A glutamine on an exposed helix sits at the centre of this site, flanked by leucines and polar residues, with a lysine and arginines further along. The target is sporulation initiation phosphotransferase B from Bacillaceae, and the binder is a nanobody. Nothing described here has been made or assayed: the structures and the effects on binding are all computed.

Target sequence: MEEKDVINALRHARHDWLNIIQLIKANVALKRYDRIEDIIEKATQQAFCESRLSSLYVTKVEYYLLTYHWNQHPVQLELEVVGEPFSLKHEEDRLFRLCQAVLEKLNDTCTEDAEHNVLISFLFNEKSCHITFDFHGVMKMNEDEWKTLAPFNLQVEEFHEHECLLSASFWKK

Starting nanobody: EVQLVESGGGLVQAGESLRLSCAASGSMSRFNAMGWYRQPPGKQREGVAAIFDNNETEYAESVKGRFAISKANAKNTVYLQMNSLRPEDTAVYYCKVSVGIDDYWGQGTQVTVSS

The predicted pose of the binder on its target:
């Protein structure tokens, strides 16, 4: 790893931290103290999520998802890890390609005049991890367009005009 | 190192609208936060609205629903649309941007709302 790449990552991390601080400062100035509590809660959950994501041992996925916001995207990404994580190292490439394919399709088909959000959840139980993609926004596509992702065992759980819920299952070794 | 120029103020009657503009020197991608503040006659400066690099917005309760903040990154400009103006909105309006820990302020534009 070159020093230039490390410095660039530190710059992005500093920018992210300062964004949270500026958001708090603005809401103090606006006397929106209710919003400050929410901001702190969200920042705390993000930090916890980042720590738990490392316990999946899927470095390519971790890098892809945690650096996603370094570039502008029409779809905003949120992450959560629920339950007791276990290693998905044996599924790293499949998980990476799935995340990439879903996020690229959402970004390519969403409309410019609306807010778009996707929550990717890693839901662990004792023997499995269910990854869900909960999209809220407006897109120009139909349910059948997700069938090109059938090789990833991606299921469409809900499909509505402004919401799409997708899921896939991964199993403990 | 950031210069800000506000425009769009003036005298209007209650119930009317105004749109304020704030042109910034340099690239807007450098700004963590942008916002509007106001100083009513004889009072301390207070926050009005803020917009962040992810386009999230926040408003003071006194203006929520009447004012809208927006930005145009290509023009390095922040806007404040002020609808349903009231005499108590009379103030000098200031643009502020934040780059890291540094705050930069404009010189202000007067908004006067008569009965």
């Amino acid at each position: 790893m070159e020093e230039k790449d490390v410095i660039n990552a530190l710059r992005h991390a500093r920018h992210d931290w300062l964004n949270i601080i500026q958001l708090i400062k603005a809401n103090v100035a606006l006397k929106r103290y209710d919003r400050i509590e929410d901001i702190i809660e969200k920042a705390t959950q993000q930090a916890f999520c980042e720590s738990r994501l490392s316990s999946l041992y899927v470095t390519k996925v971790e890098y892809y998802l945690l650096t996603y916001h370094w570039n502008q995207h029409p779809v905003q990404l949120e992450l959560e890890v629920v339950g007791e994580p276990f290693s998905l190292k044996h599924e790293e490439d499949r998980l990476f390609r799935l995340c990439q394919a879903v996020l690229e399709k959402l970004n390519d088909t969403c409309t410019e005049d609306a807010e778009h959000n996707v929550l990717i959840s890693f839901l662990f139980n004792e023997k499995s991890c269910h990854i869900t993609f909960d999209f809220h926004g407006v897109m120009k596509m139909n349910e059948d367009e997700w069938k090109t992702l059938a090789p990833f065992n991606l299921q469409v759980e809900e499909f509505h005009e402004h919401e799409c819920l997708l899921s896939a299952s991964f199993w403990k070794k | 190192e950031v210069q800000l120029v506000e425009s769009g103020g003036g005298l209007v009657q209650a119930g009317e609208s105004l749109r304020l503009s704030c042109a910034a020197s340099g690239s807007m991608s450098r700004f963590n936060a942008m916002g509007w503040y106001r100083q009513p006659p004889g009072k301390q400066r207070e926050g009005v609205a803020a917009i962040f690099d992810n386009n999230e917005t926040e408003y003071a309760e006194s203006v929520k629903g009447r004012f809208a903040i927006s930005k145009a990154n290509a023009k390095n400009t922040v806007y404040l649309q002020m609808n349903s103006l009231r005499p108590e909105d009379t103030a000098v309006y200031y643009c502020k941007v934040s780059v890291g820990i540094d705050d930069y302020w404009g010189q202000g534009t007067q908004v006067t709302v008569s009965s």

Numbering runs sequentially along each chain, without an antibody scheme. In the starting model, the nanobody's CDR1 and CDR3 loops meet the target around that glutamine, Q22, while CDR2 stretches from target N19 to R35. Every edit is to the nanobody.

## Variant 1: CDR2 and CDR3

With D53Y and Y59R in CDR2 and S98P in CDR3, the variant scores below the starting design. Originally, D53 hydrogen-bonds to target N19, the Y59 backbone to target R32, and S98 to target Q22. The variant has no reliable placement, so its new contacts are unknown. Proline lacks serine's hydroxyl, and arginine brings positive charge near a target arginine; either might contribute.

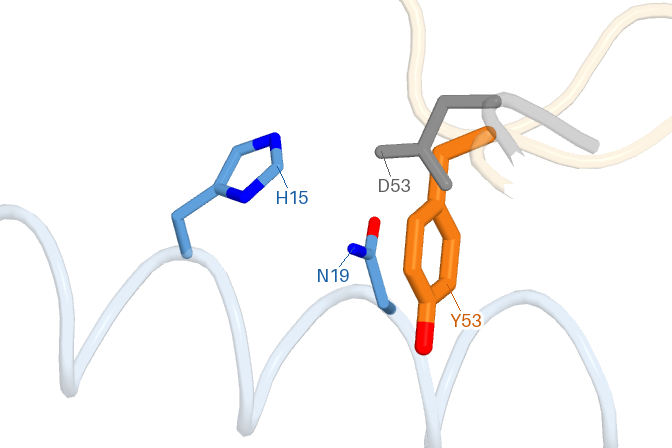
D53Y near target H15 and N19, with the variant laid onto the earlier pose, the old side chain in gray, the new in orange and target residues in blue. In every panel, a dashed line is a polar contact in that particular model; a bond that most other predictions lack is treated as absent in the text.

## Variant 2: All three loops

Predicted affinity decreases with N32Y in CDR1, E58R in CDR2 and I101L in CDR3. In the starting design, N32 bonds to target N19 and rests against Q22, E58 forms a salt bridge with target R35, and I101 only grazes the target. The new pose is uncertain. Reversing the charge opposite R35 is a plausible liability, though it is not tested alone.

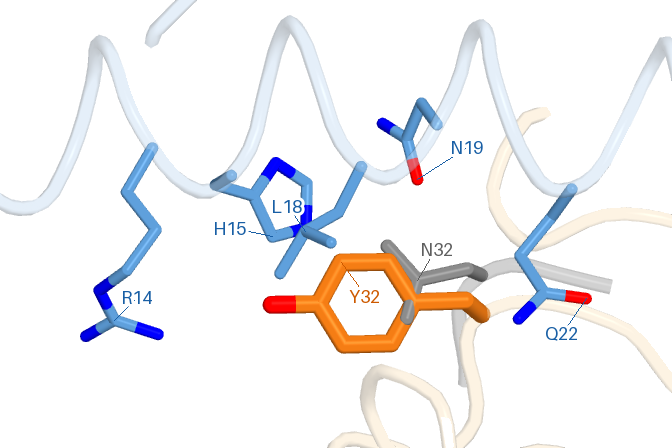
N32Y with target R14, H15, L18, N19 and Q22.

## Variant 3: Positions 59 and 103

Y59K in CDR2 and D103L in CDR3 together rank lower than the starting design. Leucine cannot replace the salt bridge from D103 to target K25. Lysine could keep the backbone bond to target R32, but adds a like charge nearby. These remain inferences, because the model settles on no dependable arrangement.

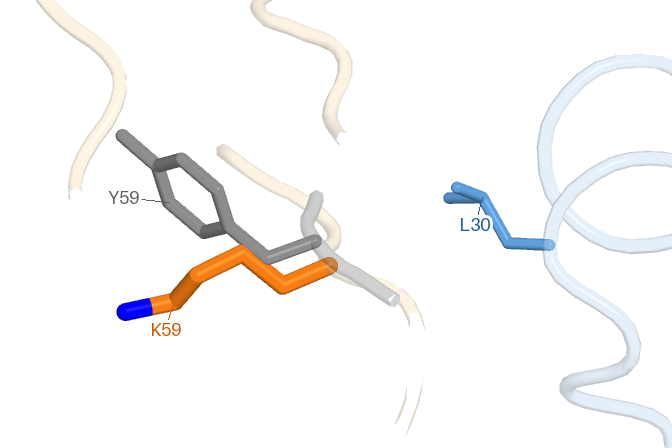
Y59K beside target L30.

## Variant 4: Positions 53, 59 and 103

The combination of D53A, Y59L and D103T is expected to reduce affinity. It removes the acids that bond to target N19 and pair with target K25, along with the aromatic ring at 59. Again the pose is unresolved, and the starting design remains the best so far.

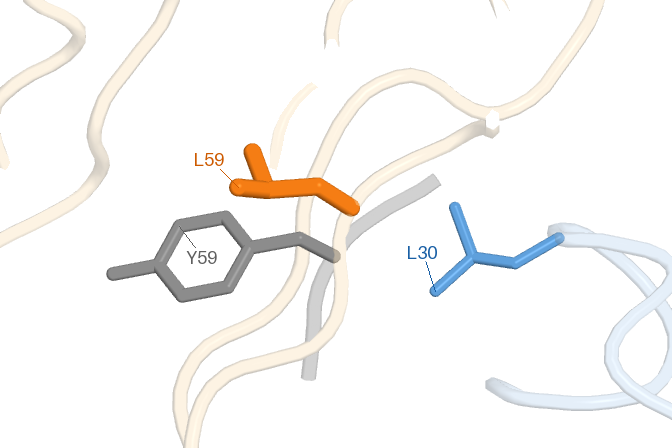
Y59L beside target L30.

## Variant 5: Positions 58 and 102

E58D in CDR2 and D102V in CDR3 score far above the starting design. Like the glutamate, D58 lies against target N27 and R35 and forms a salt bridge with R35, but it also hydrogen-bonds to N27. The shorter acid seems to reach both partners well. Position 102 has no lasting target contact either way, so any contribution from valine is unexplained. Both edits are carried forward.

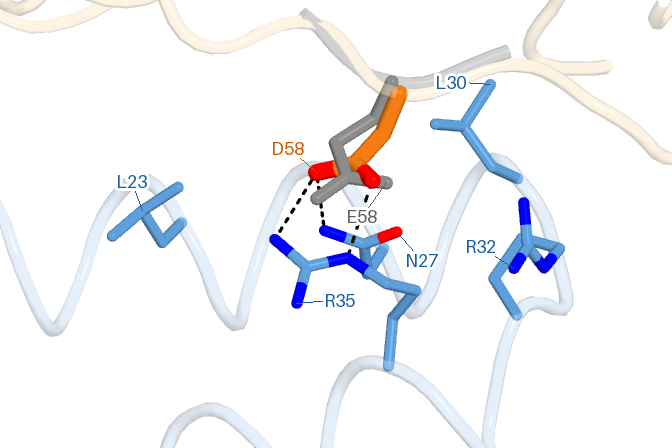
E58D among target L23, N27, L30, R32 and R35.

## Variant 6: Positions 50 and 100

Adding A50S in CDR2 and G100R in CDR3 gives a variant that ranks lower than the best design so far. Serine, like alanine, only brushes target A26 and L30. R100 keeps glycine's backbone bond to target Q22 and gains packing against L18, but approaches the positive target R14. Nanobody S98 also stops packing against Q22. Repulsion and lost packing may offset the gain in this pose.

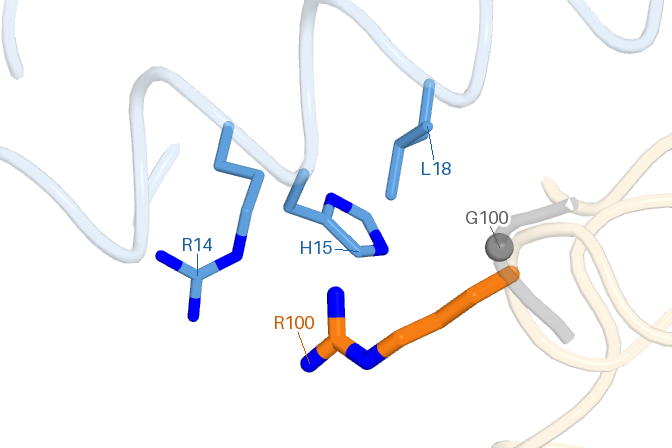
G100R with target R14, H15 and L18.

## Variant 7: Positions 32, 50 and 52

N32Q in CDR1, with A50L and F52L in CDR2, decreases predicted affinity. The longer glutamine loses the hydrogen bond to target N19 and hardly meets the helix. L50 now reaches target L23 and A26, the pair F52 covered, while L52 lies against N19 and L23. Elsewhere, nanobody E56 gains contact with L23, S98 loses its packing on Q22, and K96 nears the like charge of target K25. The added hydrophobic contact apparently does not compensate.

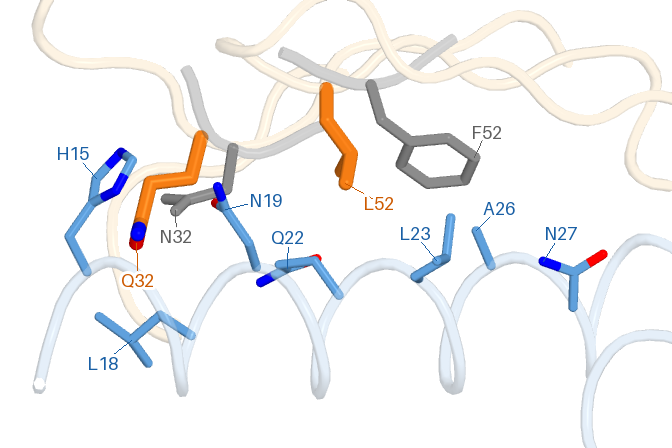
F52L and N32Q along target H15, L18, N19, Q22, L23, A26 and N27.

## Variant 8: Positions 50 and 52

A50F and F52L, which move the aromatic ring within CDR2, score below the best design so far. F50 covers target A26 and L52 covers L23, dividing the work F52 did alone, and nanobody E56 also meets L23. However, nanobody N32 loses its bond to target N19 and S98 its packing against Q22. Bulk at 50 may unsettle the neighbouring loops.

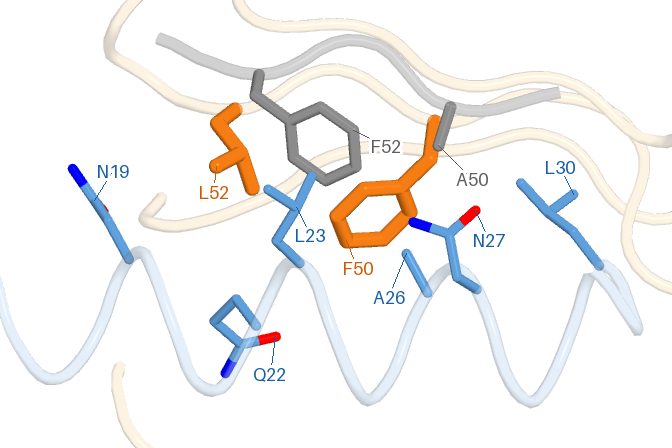
F52L and A50F facing target N19, Q22, L23, A26, N27 and L30.

## Variant 9: Positions 50 and 103

Predicted affinity decreases sharply with A50T in CDR2 and D103E in CDR3. Both are modest changes: threonine adds a branch where alanine skims target A26 and L30, and glutamate retains the charge that pairs with target K25. With no trustworthy pose, the contacts cannot account for so large a drop.

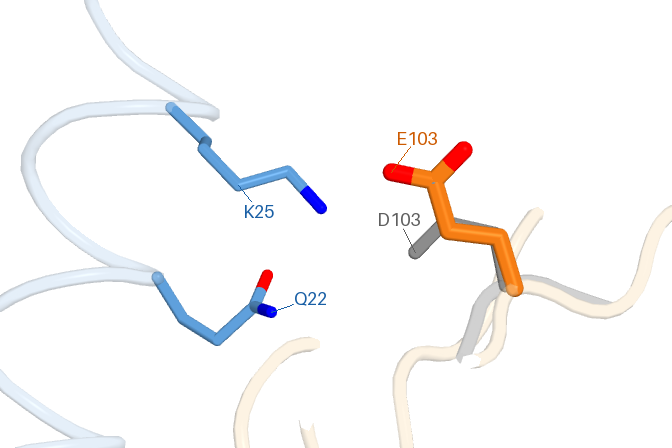
D103E near target Q22 and K25, with the variant laid onto the earlier pose.

## Variant 10: Positions 56 and 98

E56S in CDR2 and S98I in CDR3 are expected to reduce affinity. E56 forms a salt bridge with target R35 in the best design so far, whereas serine makes no persistent contact. I98 still lies against target Q22 but cannot supply serine's hydrogen bond. The lost charge pair or the bulkier side chain could each matter.

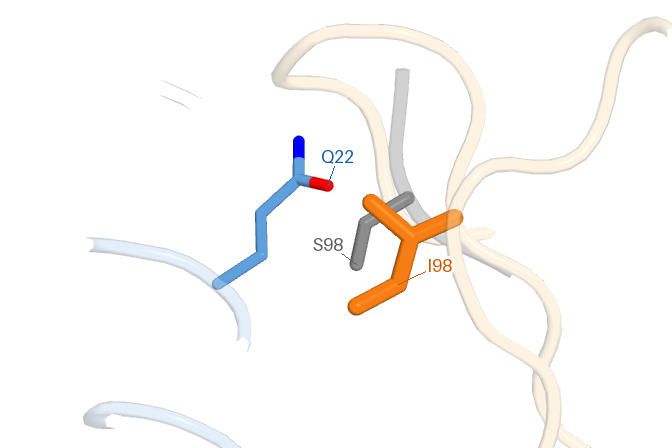
S98I beside target Q22.

## Variant 11: Positions 52, 53 and 103

F52I and D53S in CDR2, joined by D103L in CDR3, rank far lower than the best design so far. They replace the ring over target L23 and A26, the acid bonded to H15 and N19, and the acid paired with K25. No convincing pose emerges, perhaps because several anchors change at once.

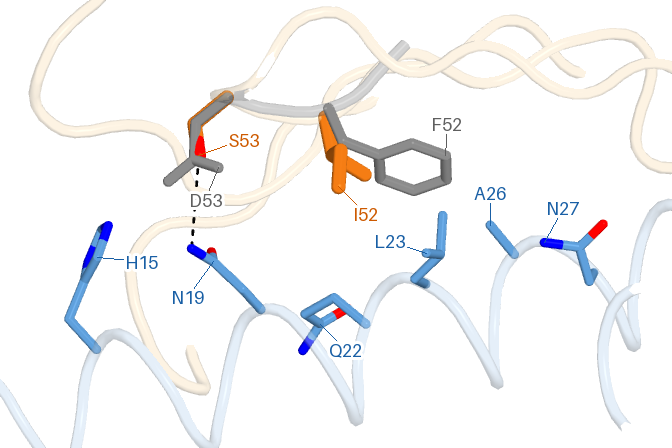
F52I and D53S with target H15, N19, Q22, L23, A26 and N27.

## Variant 12: Positions 52, 100 and 103

The variant carrying F52L, G100M and D103Q scores far below the best design so far, and its placement is also uncertain. Leucine offers target L23 and A26 less surface than phenylalanine, methionine restricts a backbone that bonds to Q22, and neutral glutamine cannot form a salt bridge with K25. Their separate effects are unknown.

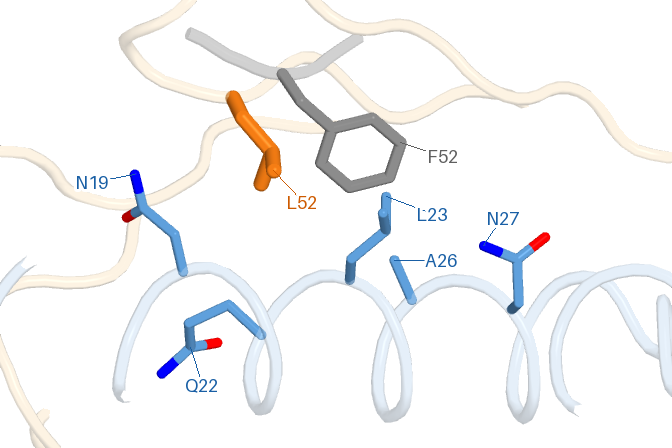
F52L facing target N19, Q22, L23, A26 and N27.

## Variant 13: Positions 31, 33 and 52

Predicted affinity increases with F31Y and A33V in CDR1 and F52Y in CDR2. V33 extends alanine's contact with target Q22 to L23. Y52 stays against L23, gives up A26, and hydrogen-bonds to target N27, a bond its hydroxyl makes possible. Position 31 stays clear of the target.

The surroundings adjust too. Nanobody N32 shifts from target Q22 to pack against N19 and bond to its backbone, and I101 meets target L18. D58 loses its bond to N27, and framework E61 its salt bridge with target R32. Closer packing around L23 plausibly outweighs these losses. All three edits are kept.

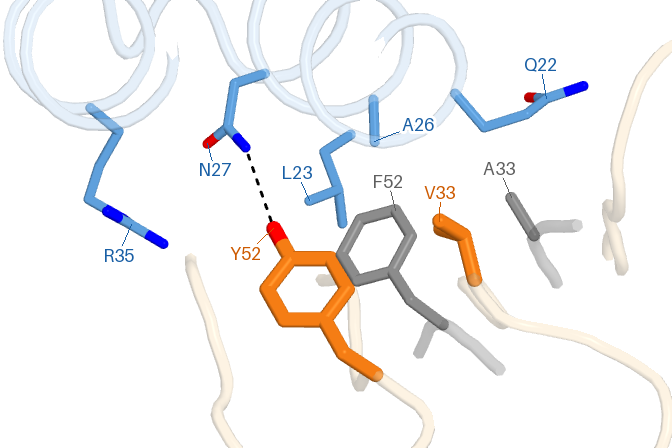
F52Y and A33V with target Q22, L23, A26, N27 and R35.

## Variant 14: Positions 50, 54 and 100

A50S, N54D and G100R rank far lower than this updated design. The CDR2 contacts change little: position 50 skims target A26 and L30, and 54 skims E115, though now with a like charge. R100 rests against target H15 and keeps the backbone bond to Q22, but loses glycine's bond to N19. Nanobody N32 also loses its bond to the N19 backbone, V33 leaves L23, and S98 bonds to Q22 in place of D103. This suggests a looser fit along the helix.

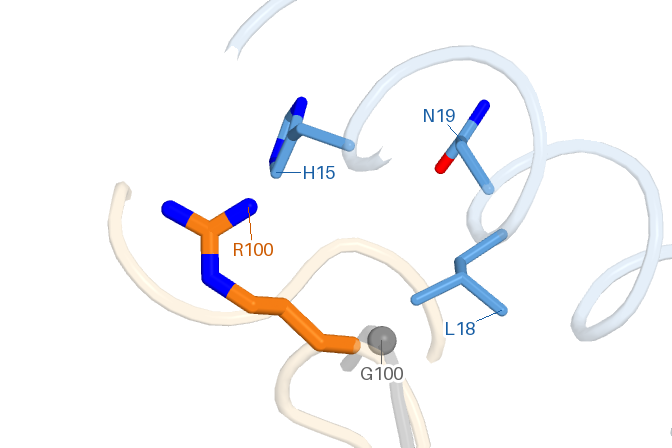
G100R with target H15, L18 and N19.

## Variant 15: Positions 54, 100 and 101

Combining N54D with G100R and I101L is expected to reduce affinity. D54 drifts from target E115. L101 broadens the CDR3 contact from target L18 to I21 and Q22, but R100 loses the backbone bonds to N19 and Q22. Although nanobody D58 regains its bond to N27, N32 comes away from N19 and V33 from L23. The extra packing seems a poor exchange for those contacts.

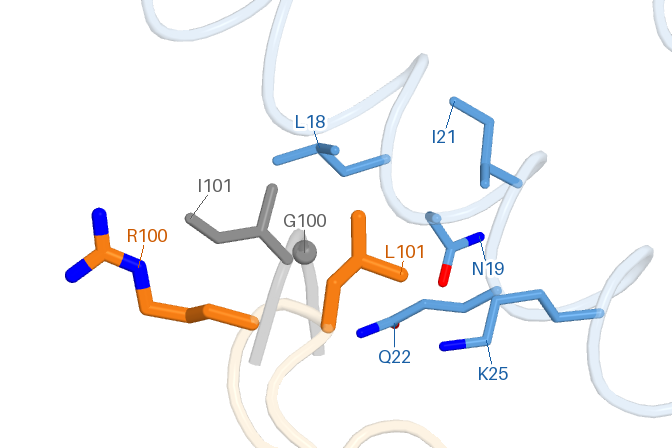
I101L and G100R with target L18, N19, I21, Q22 and K25.

## Variant 16: Within CDR3

S98A, G100R and D103E together score above the best design so far. A98 packs against target Q22 as serine does, and E103 preserves both the hydrogen bond to Q22 and the salt bridge with K25. R100 retains the backbone bonds to target N19 and Q22, while adding a hydrogen bond to H15 and packing against H15 and L18.

G100R and D103E have each appeared in lower-ranking variants, so context appears to matter. Here the arginine adds contacts without displacing existing ones, perhaps helped by its altered neighbours. All three edits are carried forward.

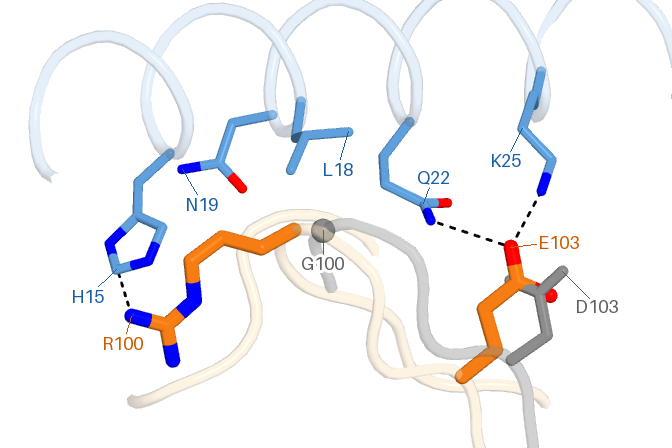
G100R and D103E with target H15, L18, N19, Q22 and K25.

## Variant 17: Positions 50, 52 and 100

Predicted affinity decreases with A50V, Y52F and R100I. V50 packs more fully against target A26 and L30, and F52 regains A26 but loses the bond to N27, which nanobody D58 takes up. I100 still covers target H15 and L18, yet lacks the H15 hydrogen bond and the backbone bond to N19. V33 leaves target L23, D58 loses a salt bridge with R32, and N32 bonds to N19 without engaging its backbone. Hydrophobic contact alone apparently cannot replace this network.

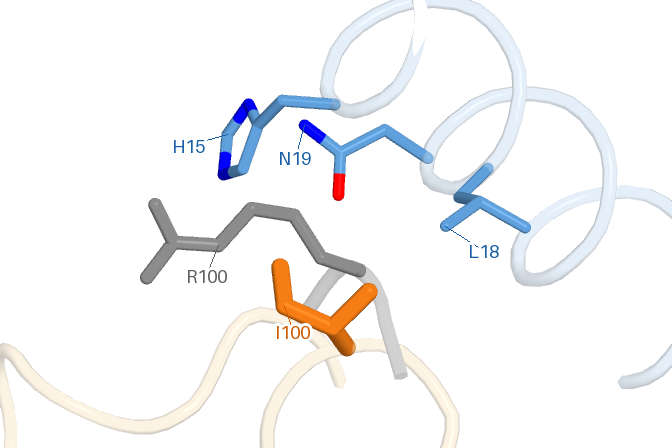
R100I with target H15, L18 and N19.

## Variant 18: Positions 32 and 50

N32T with A50L ranks lower than the best design so far. T32 bonds to target N19, though no longer to its backbone, and packs against N19, Q22 and L23. L50 fills in against A26 and L30. Meanwhile, nanobody V33 loses Q22 and L23, and R100 its backbone bond to N19. The new contacts seem to come at their neighbours' expense.

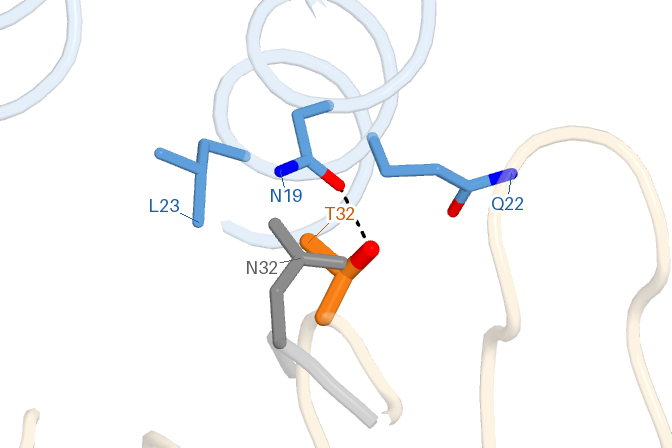
N32T with target N19, Q22 and L23.

## The resulting design

Variant 16 is the overall best, carrying F31Y, A33V, F52Y, E58D, S98A, G100R, D102V and D103E. It ranks far higher than the starting design, and its predicted interface is moderately confident.

Final nanobody: EVQLVESGGGLVQAGESLRLSCAASGSMSRYNVMGWYRQPPGKQREGVAAIYDNNETDYAESVKGRFAISKANAKNTVYLQMNSLRPEDTAVYYCKVAVRIVEYWGQGTQVTVSS

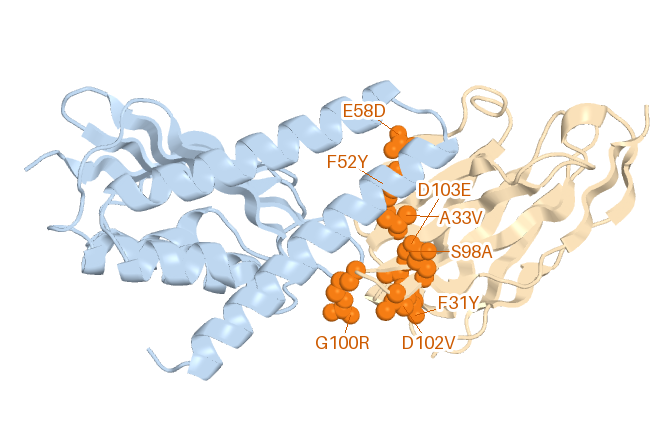
The whole final complex, with the target in pale blue, the binder in pale orange and side chains that differ from the start as orange spheres.

## What the predictions favor

Since edits always come in groups, these preferences are inferred. Around target N19 and Q22, the predictions favor asparagine at nanobody position 32, a small residue at 98, and a backbone at 100 that bonds to both. Arginine at 100 suits target H15 and L18 when that backbone stays in place. Target L23 and N27 suit valine at 33 and tyrosine at 52, which combines packing with a hydrogen bond.

The target's basic residues favor acids: aspartate at 58 for R32 and R35, and aspartate or glutamate at 103 for K25. The predictions argue against neutralizing 103, adding positive charge at 58 or 59, or replacing the ring at 52 with an aliphatic side chain. Position 50 fares best as alanine, since every variant that changes it ranks lower. Above all, they disfavor extra packing that costs the hydrogen bonds to N19 and Q22.